The target is a phosphoesterase from Planctomycetia, possibly a single domain of it: MKLGILSDTHGNIENTKRAMDIFRLHGVSEIIHCGDVGSAEVVKILAEIPCHFVFGNTDMPGTIRKAVLEAGQTCWDYLGTIEREGSQIAFLHGHDWRTLEELVQSGRFQLICTGHTHEFHWMIHGETKLLNPGALHRTAAPSVAILKLPELQVELERV

The starting design is a 65-residue minibinder: SLAERLGERMAPVVARFQATGDPDAEEVYRIAAELGIELPPNNEDYLRQLLILLAAGPVEIVRRQ

Predicted structure:
């Protein structure tokens, strides 16, 4: 299966729509948004595919939670966990680095998805992989990631 | 391996980071440059995420071309 991973949309409608087109083109069946959503309209655009949300440090939690629930999607507040095709996956914004440290040290997760840094990265420590899909907020290099399971293979897609 | 050398060179920085929360960005960038590892400039949050992984063991950083 393929997961679409994005973060730090900050209410950017145009780049969110482009990201959604990329996800559809690649056959993405489920989306993880790693926080700093920025607006309810971003939630609406993504909600055509099953989508998971966490809060970033710039989000208004009540506003984002309401939008996610009204769209029939899943809001995890600050930390989400799912299991897909044998992989334990955690996702959080990553601005709370103490929580991120605990997740890494636990050894429970094959994949941890973050945002916040506005930089794509794919870092490997043993069986644990740390993915940041980059940002969609007005940057020189807007990006999303597509993750193929069970292989844990990542593709960076420029938006 | 480069992952093992990175971990060895960063060990004092990791120790200070765990004690203080300070990533010591100047030292991290200096070590990375000496090892030929390219890191995003002026991004302390990126450095914190790297140091968190390095505290758990050797890290391979994968960059897209």
């Amino acid at each position: 299966m393929k997961l679409g991973i994005l973060s730090d949309t900050h209410g950017n409608i145009e780049n969110t729509k482009r990201a959604m087109d990329i996800f559809r083109l690649h056959g993405v069946s489920e989306i993880i948004h790693c926080g700093d959503v920025g607006s309810a309209e971003v939630v609406k655009i993504l909600a055509e595919i099953p989508c998971h949300f966490v809060f970033g440090n710039t989000d208004m939690p009540g506003t984002i939670r309401k939008a996610v629930l009204e769209a029939g999607q899943t809001c995890w507040d600050y930390l989400g966990t799912i299991e897909r095709e044998g992989s334990q996956i955690a996702f959080l914004h990553g601005h709370d680095w103490r929580t991120l440290e605990e997740l890494v040290q636990s050894g429970r997760f094959q994949l941890i998805c973050t945002g916040h840094t506005h930089e794509f990265h794919w870092m490997i420590h043993g069986e644990t992989k740390l993915l940041n899909p980059g940002a969609l907020h007005r940057t020189a290099a807007p990006s999303v990631a597509i993750l193929k399971l069970p292989e844990l293979q990542v593709e960076l897609e420029r938006v | 391996s480069l992952a093992e050398r990175l971990g060895e060179r960063m060990a004092p920085v990791v120790a200070r980071f765990q004690a203080t929360g300070d990533p010591d960005a100047e030292e991290v960038y200096r070590i990375a440059a000496e090892l030929g590892i390219e890191l995003p400039p002026n991004n302390e949050d990126y450095l914190r995420q790297l140091l968190i992984l390095l505290a758990a063991g050797p890290v391979e950083i994968v960059r897209r071309q």

The site spans a target helix carrying Trp97, Leu100, Glu101 and Val104, a loop containing His116 and Thr117, and a strand from His121 to His125. The binder lays its third helix across this surface, while its tail follows the strand, making backbone hydrogen bonds through Glu60 and Val62. All structures and changes in binding described here are computed, and none has been checked by experiment.

## Candidate 1: N43D

N43D is predicted to be severely damaging. The binder's Asn43, in the loop before the third helix, hydrogen-bonds to the backbone of the target's Thr117. With aspartate, no reliable bound structure emerges. Aspartate has a similar shape but lacks the amide hydrogen donor and adds a negative charge near the target's Glu119, either of which could explain the loss.

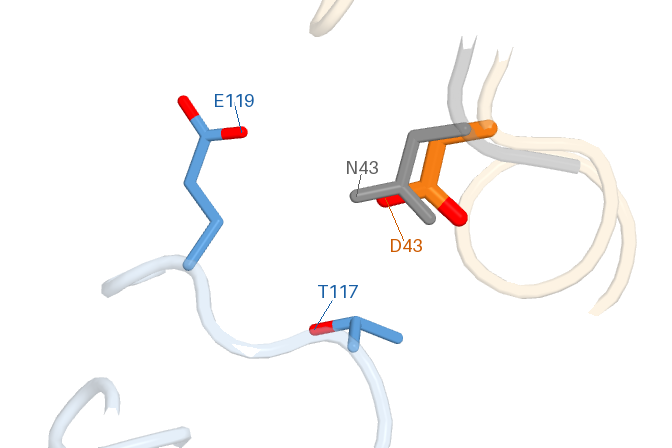
N43D beside the target's Thr117 and Glu119, with the old side chain gray, the new one orange and target residues blue. In every panel, a dashed line is a polar contact in that particular model; the discussion ignores those that don't recur across predictions.

## Candidate 2: D45V and V62Y

This pair ranks lower than the starting design. On the third helix, valine touches the target's His116 and Thr117 but cannot make Asp45's hydrogen bond to His116. In the tail, tyrosine keeps Val62's contacts with the target's Trp122 and Ile124. The binder's Gln49 also loses its hydrogen bonds, so weaker polar anchoring is a plausible cause.

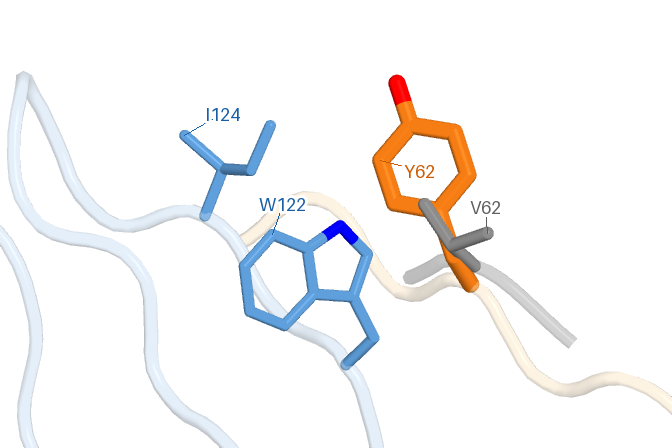
V62Y with the target's Trp122 and Ile124.

## Candidate 3: G7K and Q49D

Together, G7K and Q49D are predicted to be advantageous, and both enter the running best. Position 7, in the first helix, has no consistent target contact before or after. Gln49, in the third helix, rests against the target's Leu100 and hydrogen-bonds to Thr114 and His121, whereas the shorter aspartate only grazes them. The contacts do not explain the gain, and neither mutation can be credited alone.

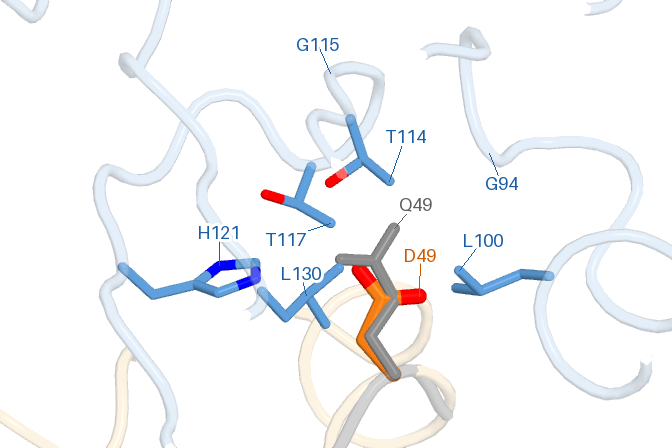
Q49D among the target's Leu100, Thr114, Thr117 and His121.

## Candidate 4: Y46P and D49H

These mutations rank far lower than the running best, with no dependable placement of the binder. Tyr46 normally reaches from the third helix to the target's Thr117, Glu119, His121 and Met123. Proline removes that broad ring and may distort the helix, while histidine adds bulk at position 49 one turn away.

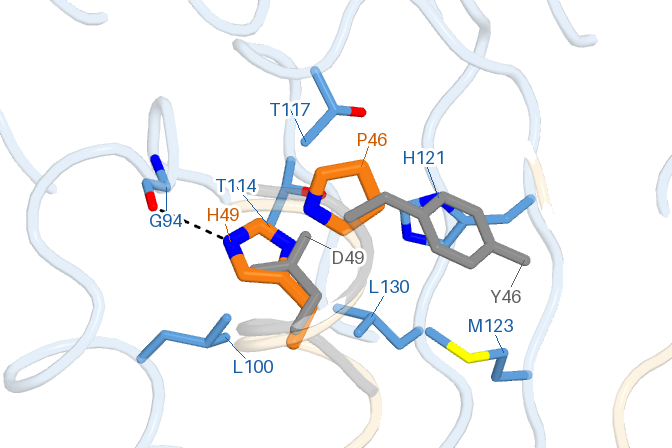
Y46P and D49H near the target's Leu100, Thr117, His121 and Met123.

## Candidate 5: G21T and D45N

The prediction for G21T with D45N is harmful. Threonine settles against the target's Trp97, which the loop residue Gly21 only brushes, and asparagine preserves the hydrogen bond to His116. However, the binder's Arg48 loses Trp97, and Tyr46 loses Thr117 and Glu119. The new contact may come at the cost of how the third helix sits.

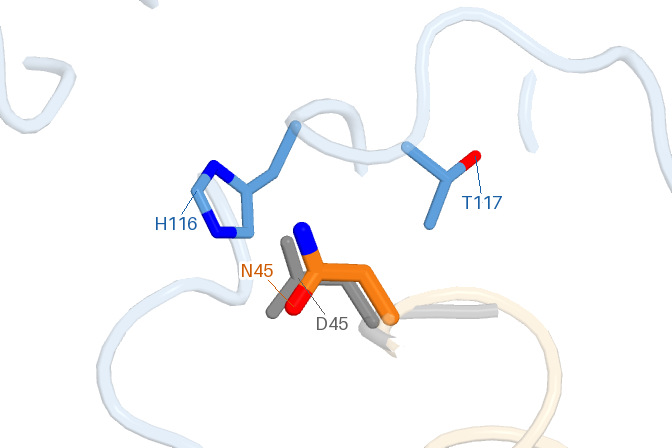
D45N beside the target's His116 and Thr117.

## Candidate 6: D45R and Y46L

A steep drop in rank follows D45R and Y46L. Arginine reverses the charge at position 45 and hydrogen-bonds to the backbone of the target's His116. Leucine retains Tyr46's contacts with Thr117, His121 and Met123 but no longer reaches Glu119. Much of the contact pattern survives, which suggests that charge or detailed fit matters here.

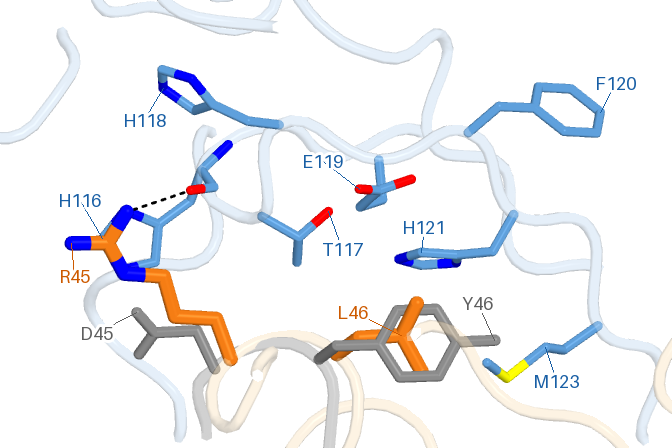
D45R and Y46L against the target's His116, Thr117, Glu119, His121 and Met123.

## Candidate 7: A56K

A56K is predicted to be helpful and joins the running best. At the end of the third helix, Ala56 touches the target's His125 and bonds to it through its own backbone. Lysine keeps both interactions, lies along the target's Val104 and hydrogen-bonds to that residue's backbone. Meanwhile, the binder's Leu53 trades Val104 and Leu130 for Ile124 and His125. Lysine probably suits this spot because its long carbon chain can pack while its amine reaches a carbonyl near the end of the target helix.

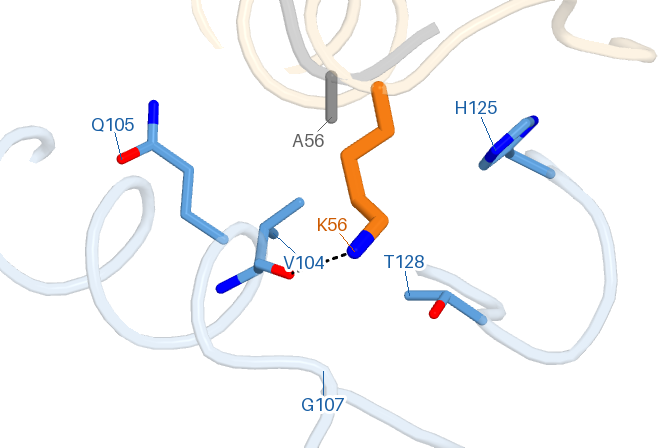
A56K with the target's Val104, Gln105 and His125.

## Candidate 8: D49I

On its own, D49I ranks lower. In the current model, Asp49 hydrogen-bonds to the target's His121. Isoleucine replaces that bond with nonpolar contact against Leu100 and His121, while the binder's Leu50 loses Met123 and Ile52 loses Leu100. A small polar side chain seems to fit better here, perhaps because a branched one displaces its neighbors.

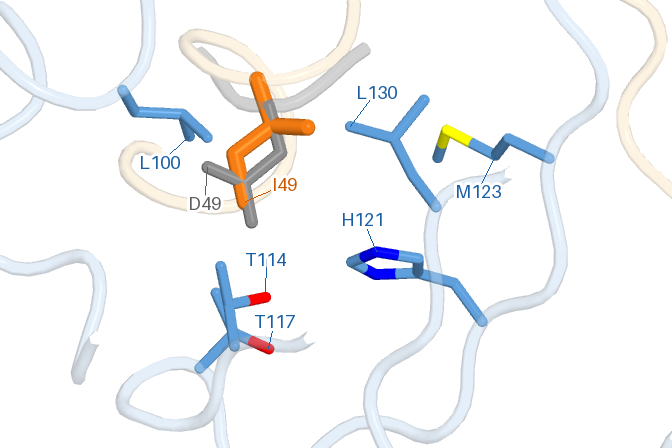
D49I among the target's Leu100, Thr114, His121 and Met123.

## Candidate 9: D45N and R64W

This combination is predicted to be tolerated, with about the same rank, and is not carried forward. Asn45 again keeps the bond to the target's His116. In the tail, Arg64 touches the target's Phe120 and Leu156 but sits near the like-charged Arg158. Tryptophan removes that charge and adds contact with Trp122 and Val154. Both mutations could be neutral, or a gain at one could offset a cost at the other.

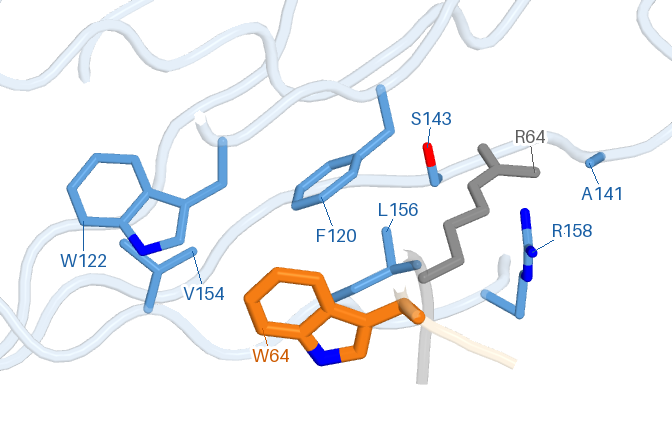
R64W near the target's Phe120, Trp122, Val154, Leu156 and Arg158.

## Candidate 10: Q18R and V62T

Q18R and V62T are predicted to be harmless but bring no clear gain, so the running best stays. In the first helix, arginine forms a salt bridge with the target's Glu101, which Gln18 hardly reaches. Threonine keeps Val62's backbone bond and packing with the target's Trp122. An exposed salt bridge may add little because water already satisfies both charges.

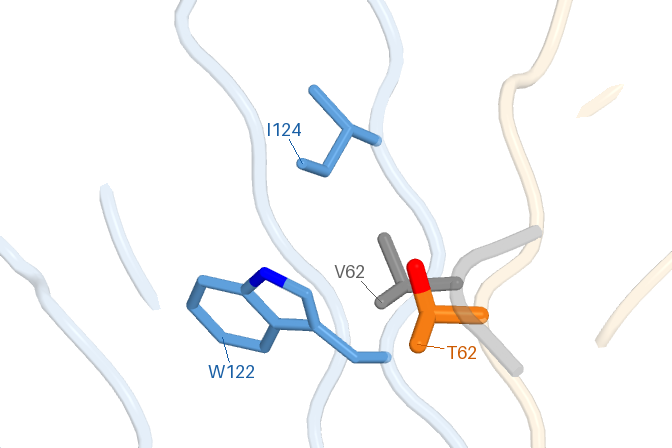
V62T alongside the target's Trp122 and Ile124.

## Candidate 11: L53F and I61A

The candidate with L53F and I61A ranks much lower and yields no trustworthy complex. Leu53 fits from the third helix against the target's Met123, Ile124 and His125, while Ile61 in the tail only skims Trp122 and Met123. Phenylalanine may be too large, though trimming Ile61 could also loosen the binder's own fold.

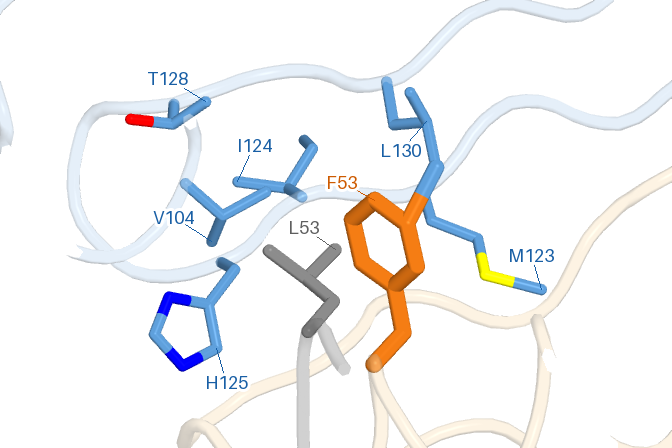
L53F near the target's Val104, Met123, Ile124, His125 and Leu130.

## Candidate 12: Y46I and I52L

Y46I plus I52L is predicted to be highly damaging, and the binder's position becomes uncertain. Isoleucine lacks the flat ring that Tyr46 spreads between the target's loop and strand. Leucine shifts the branch point of Ile52, which nestles among the target's Trp97, Leu100, Glu101 and Val104. Being hydrophobic is apparently not enough at one or both positions.

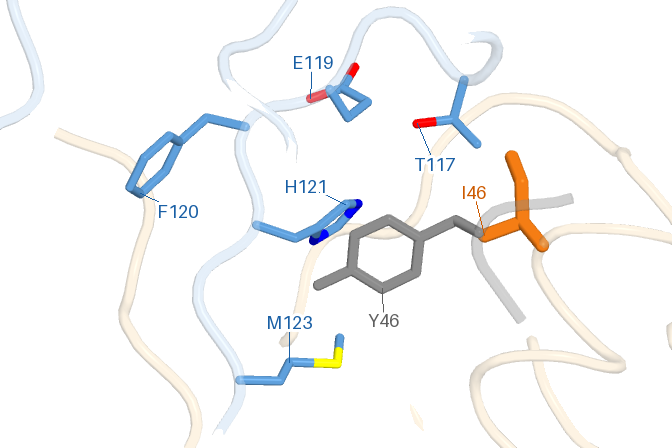
Y46I by the target's Thr117, Glu119, His121 and Met123.

## Candidate 13: N43F and D45V

Rank falls sharply with N43F and D45V, and no convincing binding arrangement is found. Neither new side chain can hydrogen-bond, so Asn43's link to the target's Thr117 and Asp45's link to His116 cannot be kept. This fits the idea that the target loop needs polar partners.

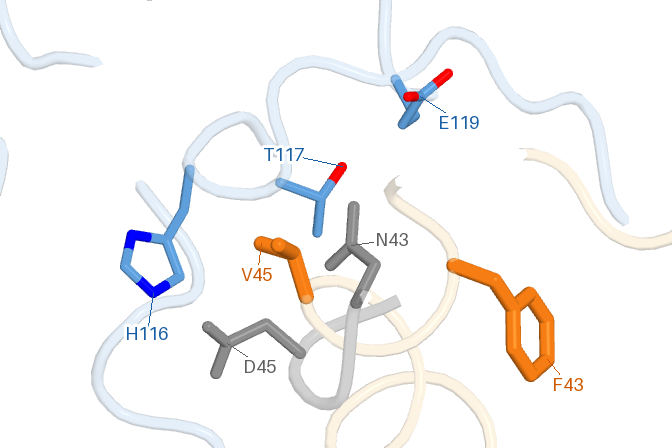
N43F and D45V, laid onto the earlier design's pose, near the target's His116, Thr117 and Glu119.

## Candidate 14: F17W and R64A

These two are predicted to be very harmful. In the first helix, tryptophan touches the target's Trp97 just as Phe17 does. Alanine removes the charge near the target's Arg158 and still contacts Phe120 and Leu156. Elsewhere, the binder's Lys56 loses its bond to Val104 and Leu53 shifts, hinting at a reseated helix, but the contacts do not readily account for so large a drop.

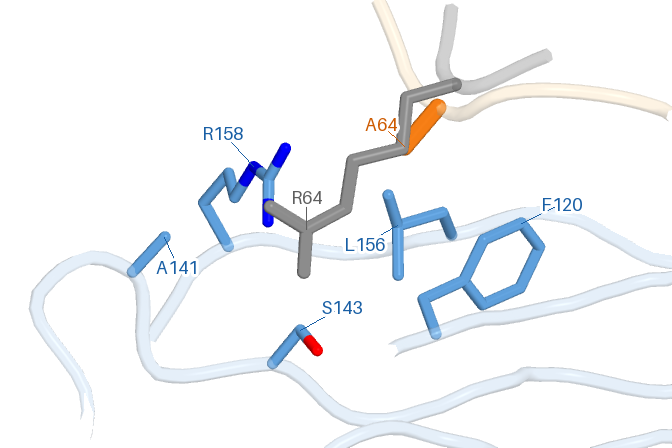
R64A with the target's Phe120, Leu156 and Arg158.

## Candidate 15: I52Y and L53F

Far lower is where I52Y with L53F ranks, without a credible model of the complex. Ile52 normally meets the target's helix around Leu100, and Leu53 meets the strand around Met123. Putting aromatic rings at both adjacent positions probably overfills the space between the proteins.

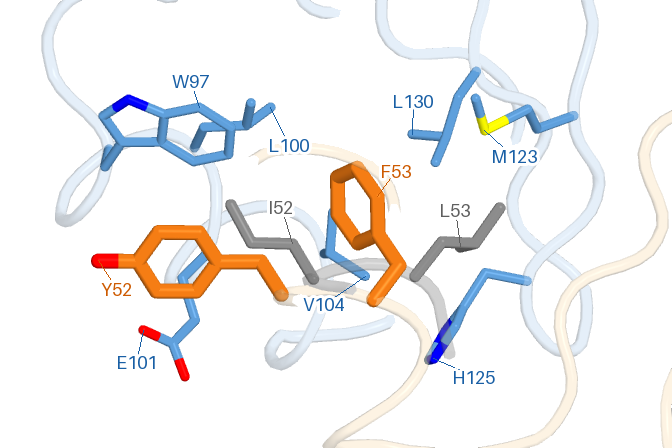
I52Y and L53F facing the target's Trp97, Leu100, Val104, Met123 and His125.

## Candidate 16: L53F and R64H

L53F paired with R64H is predicted to be strongly damaging. Phenylalanine keeps leucine's partners and also reaches the target's Val104, Thr128, Lys129 and Leu130, but the binder's Lys56 loses its bond to Val104. His64 retains Arg64's contacts with the target's Phe120 and Leu156. Each candidate carrying L53F has dropped far, suggesting that its extra contacts reflect crowding, although it is never tested alone.

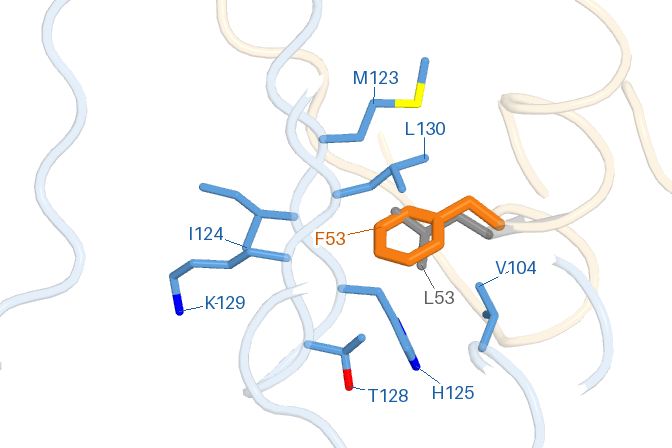
L53F among the target's Val104, Met123, His125, Thr128 and Leu130.

## Candidate 17: F17M and R64F

F17M with R64F ranks higher, and both are kept. Methionine preserves the contact with the target's Trp97, while the backbone of the binder's Gln18 gains a hydrogen bond to Arg98. Phe64 removes the charge near the target's Arg158 and extends the packing from Phe120 and Leu156 to Trp122 and Val154. A ring suits this nonpolar patch chemically, but tryptophan reaches the same residues in candidate 9 without a net gain, so Met17 may share the credit.

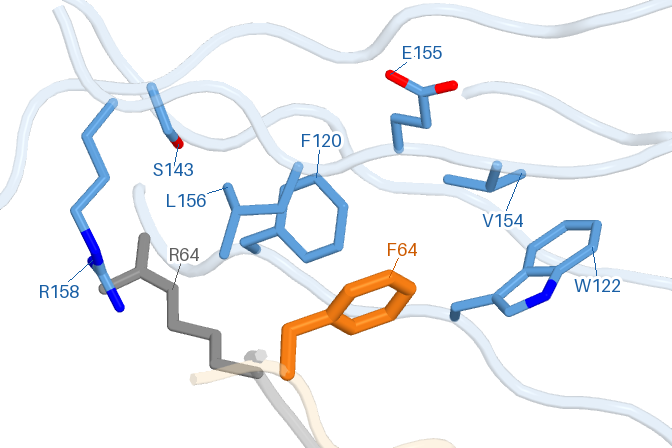
R64F against the target's Phe120, Trp122, Val154 and Leu156.

## The resulting design

Candidate 17 is the best overall. It carries G7K, F17M, Q49D, A56K and R64F, ranks far above the starting design and has a confidently predicted interface.

Its sequence is: SLAERLKERMAPVVARMQATGDPDAEEVYRIAAELGIELPPNNEDYLRDLLILLAKGPVEIVRFQ

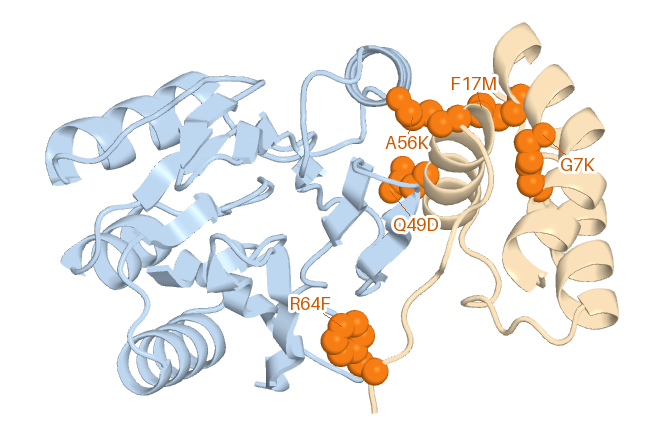
The final complex, with the target pale blue, the binder pale orange and side chains that differ from the start as orange spheres.

## What this target wants

The predictions favor a closely fitted third helix, with Tyr46 spanning the target's loop and strand, Ile52 against its helix and Leu53 against its strand. At the target's Thr117 and His116, they favor the polar binder residues Asn43 and Asp45. Binder position 49 does best with a small polar side chain, and position 56 with a lysine that reaches the backbone of the target's Val104.

The tail holds the target strand through its backbone at positions 60 and 62, and valine or threonine appears acceptable at 62. Phe64 on the target's Phe120 and Trp122 patch is favored in combination with Met17 against Trp97.

The changes to avoid are replacing Asn43 or Tyr46, putting hydrophobic residues at 45 or 49, and forcing aromatic rings into 52 or 53. Only N43D, A56K and D49I are tested singly, so the remaining preferences are inferred from paired mutations.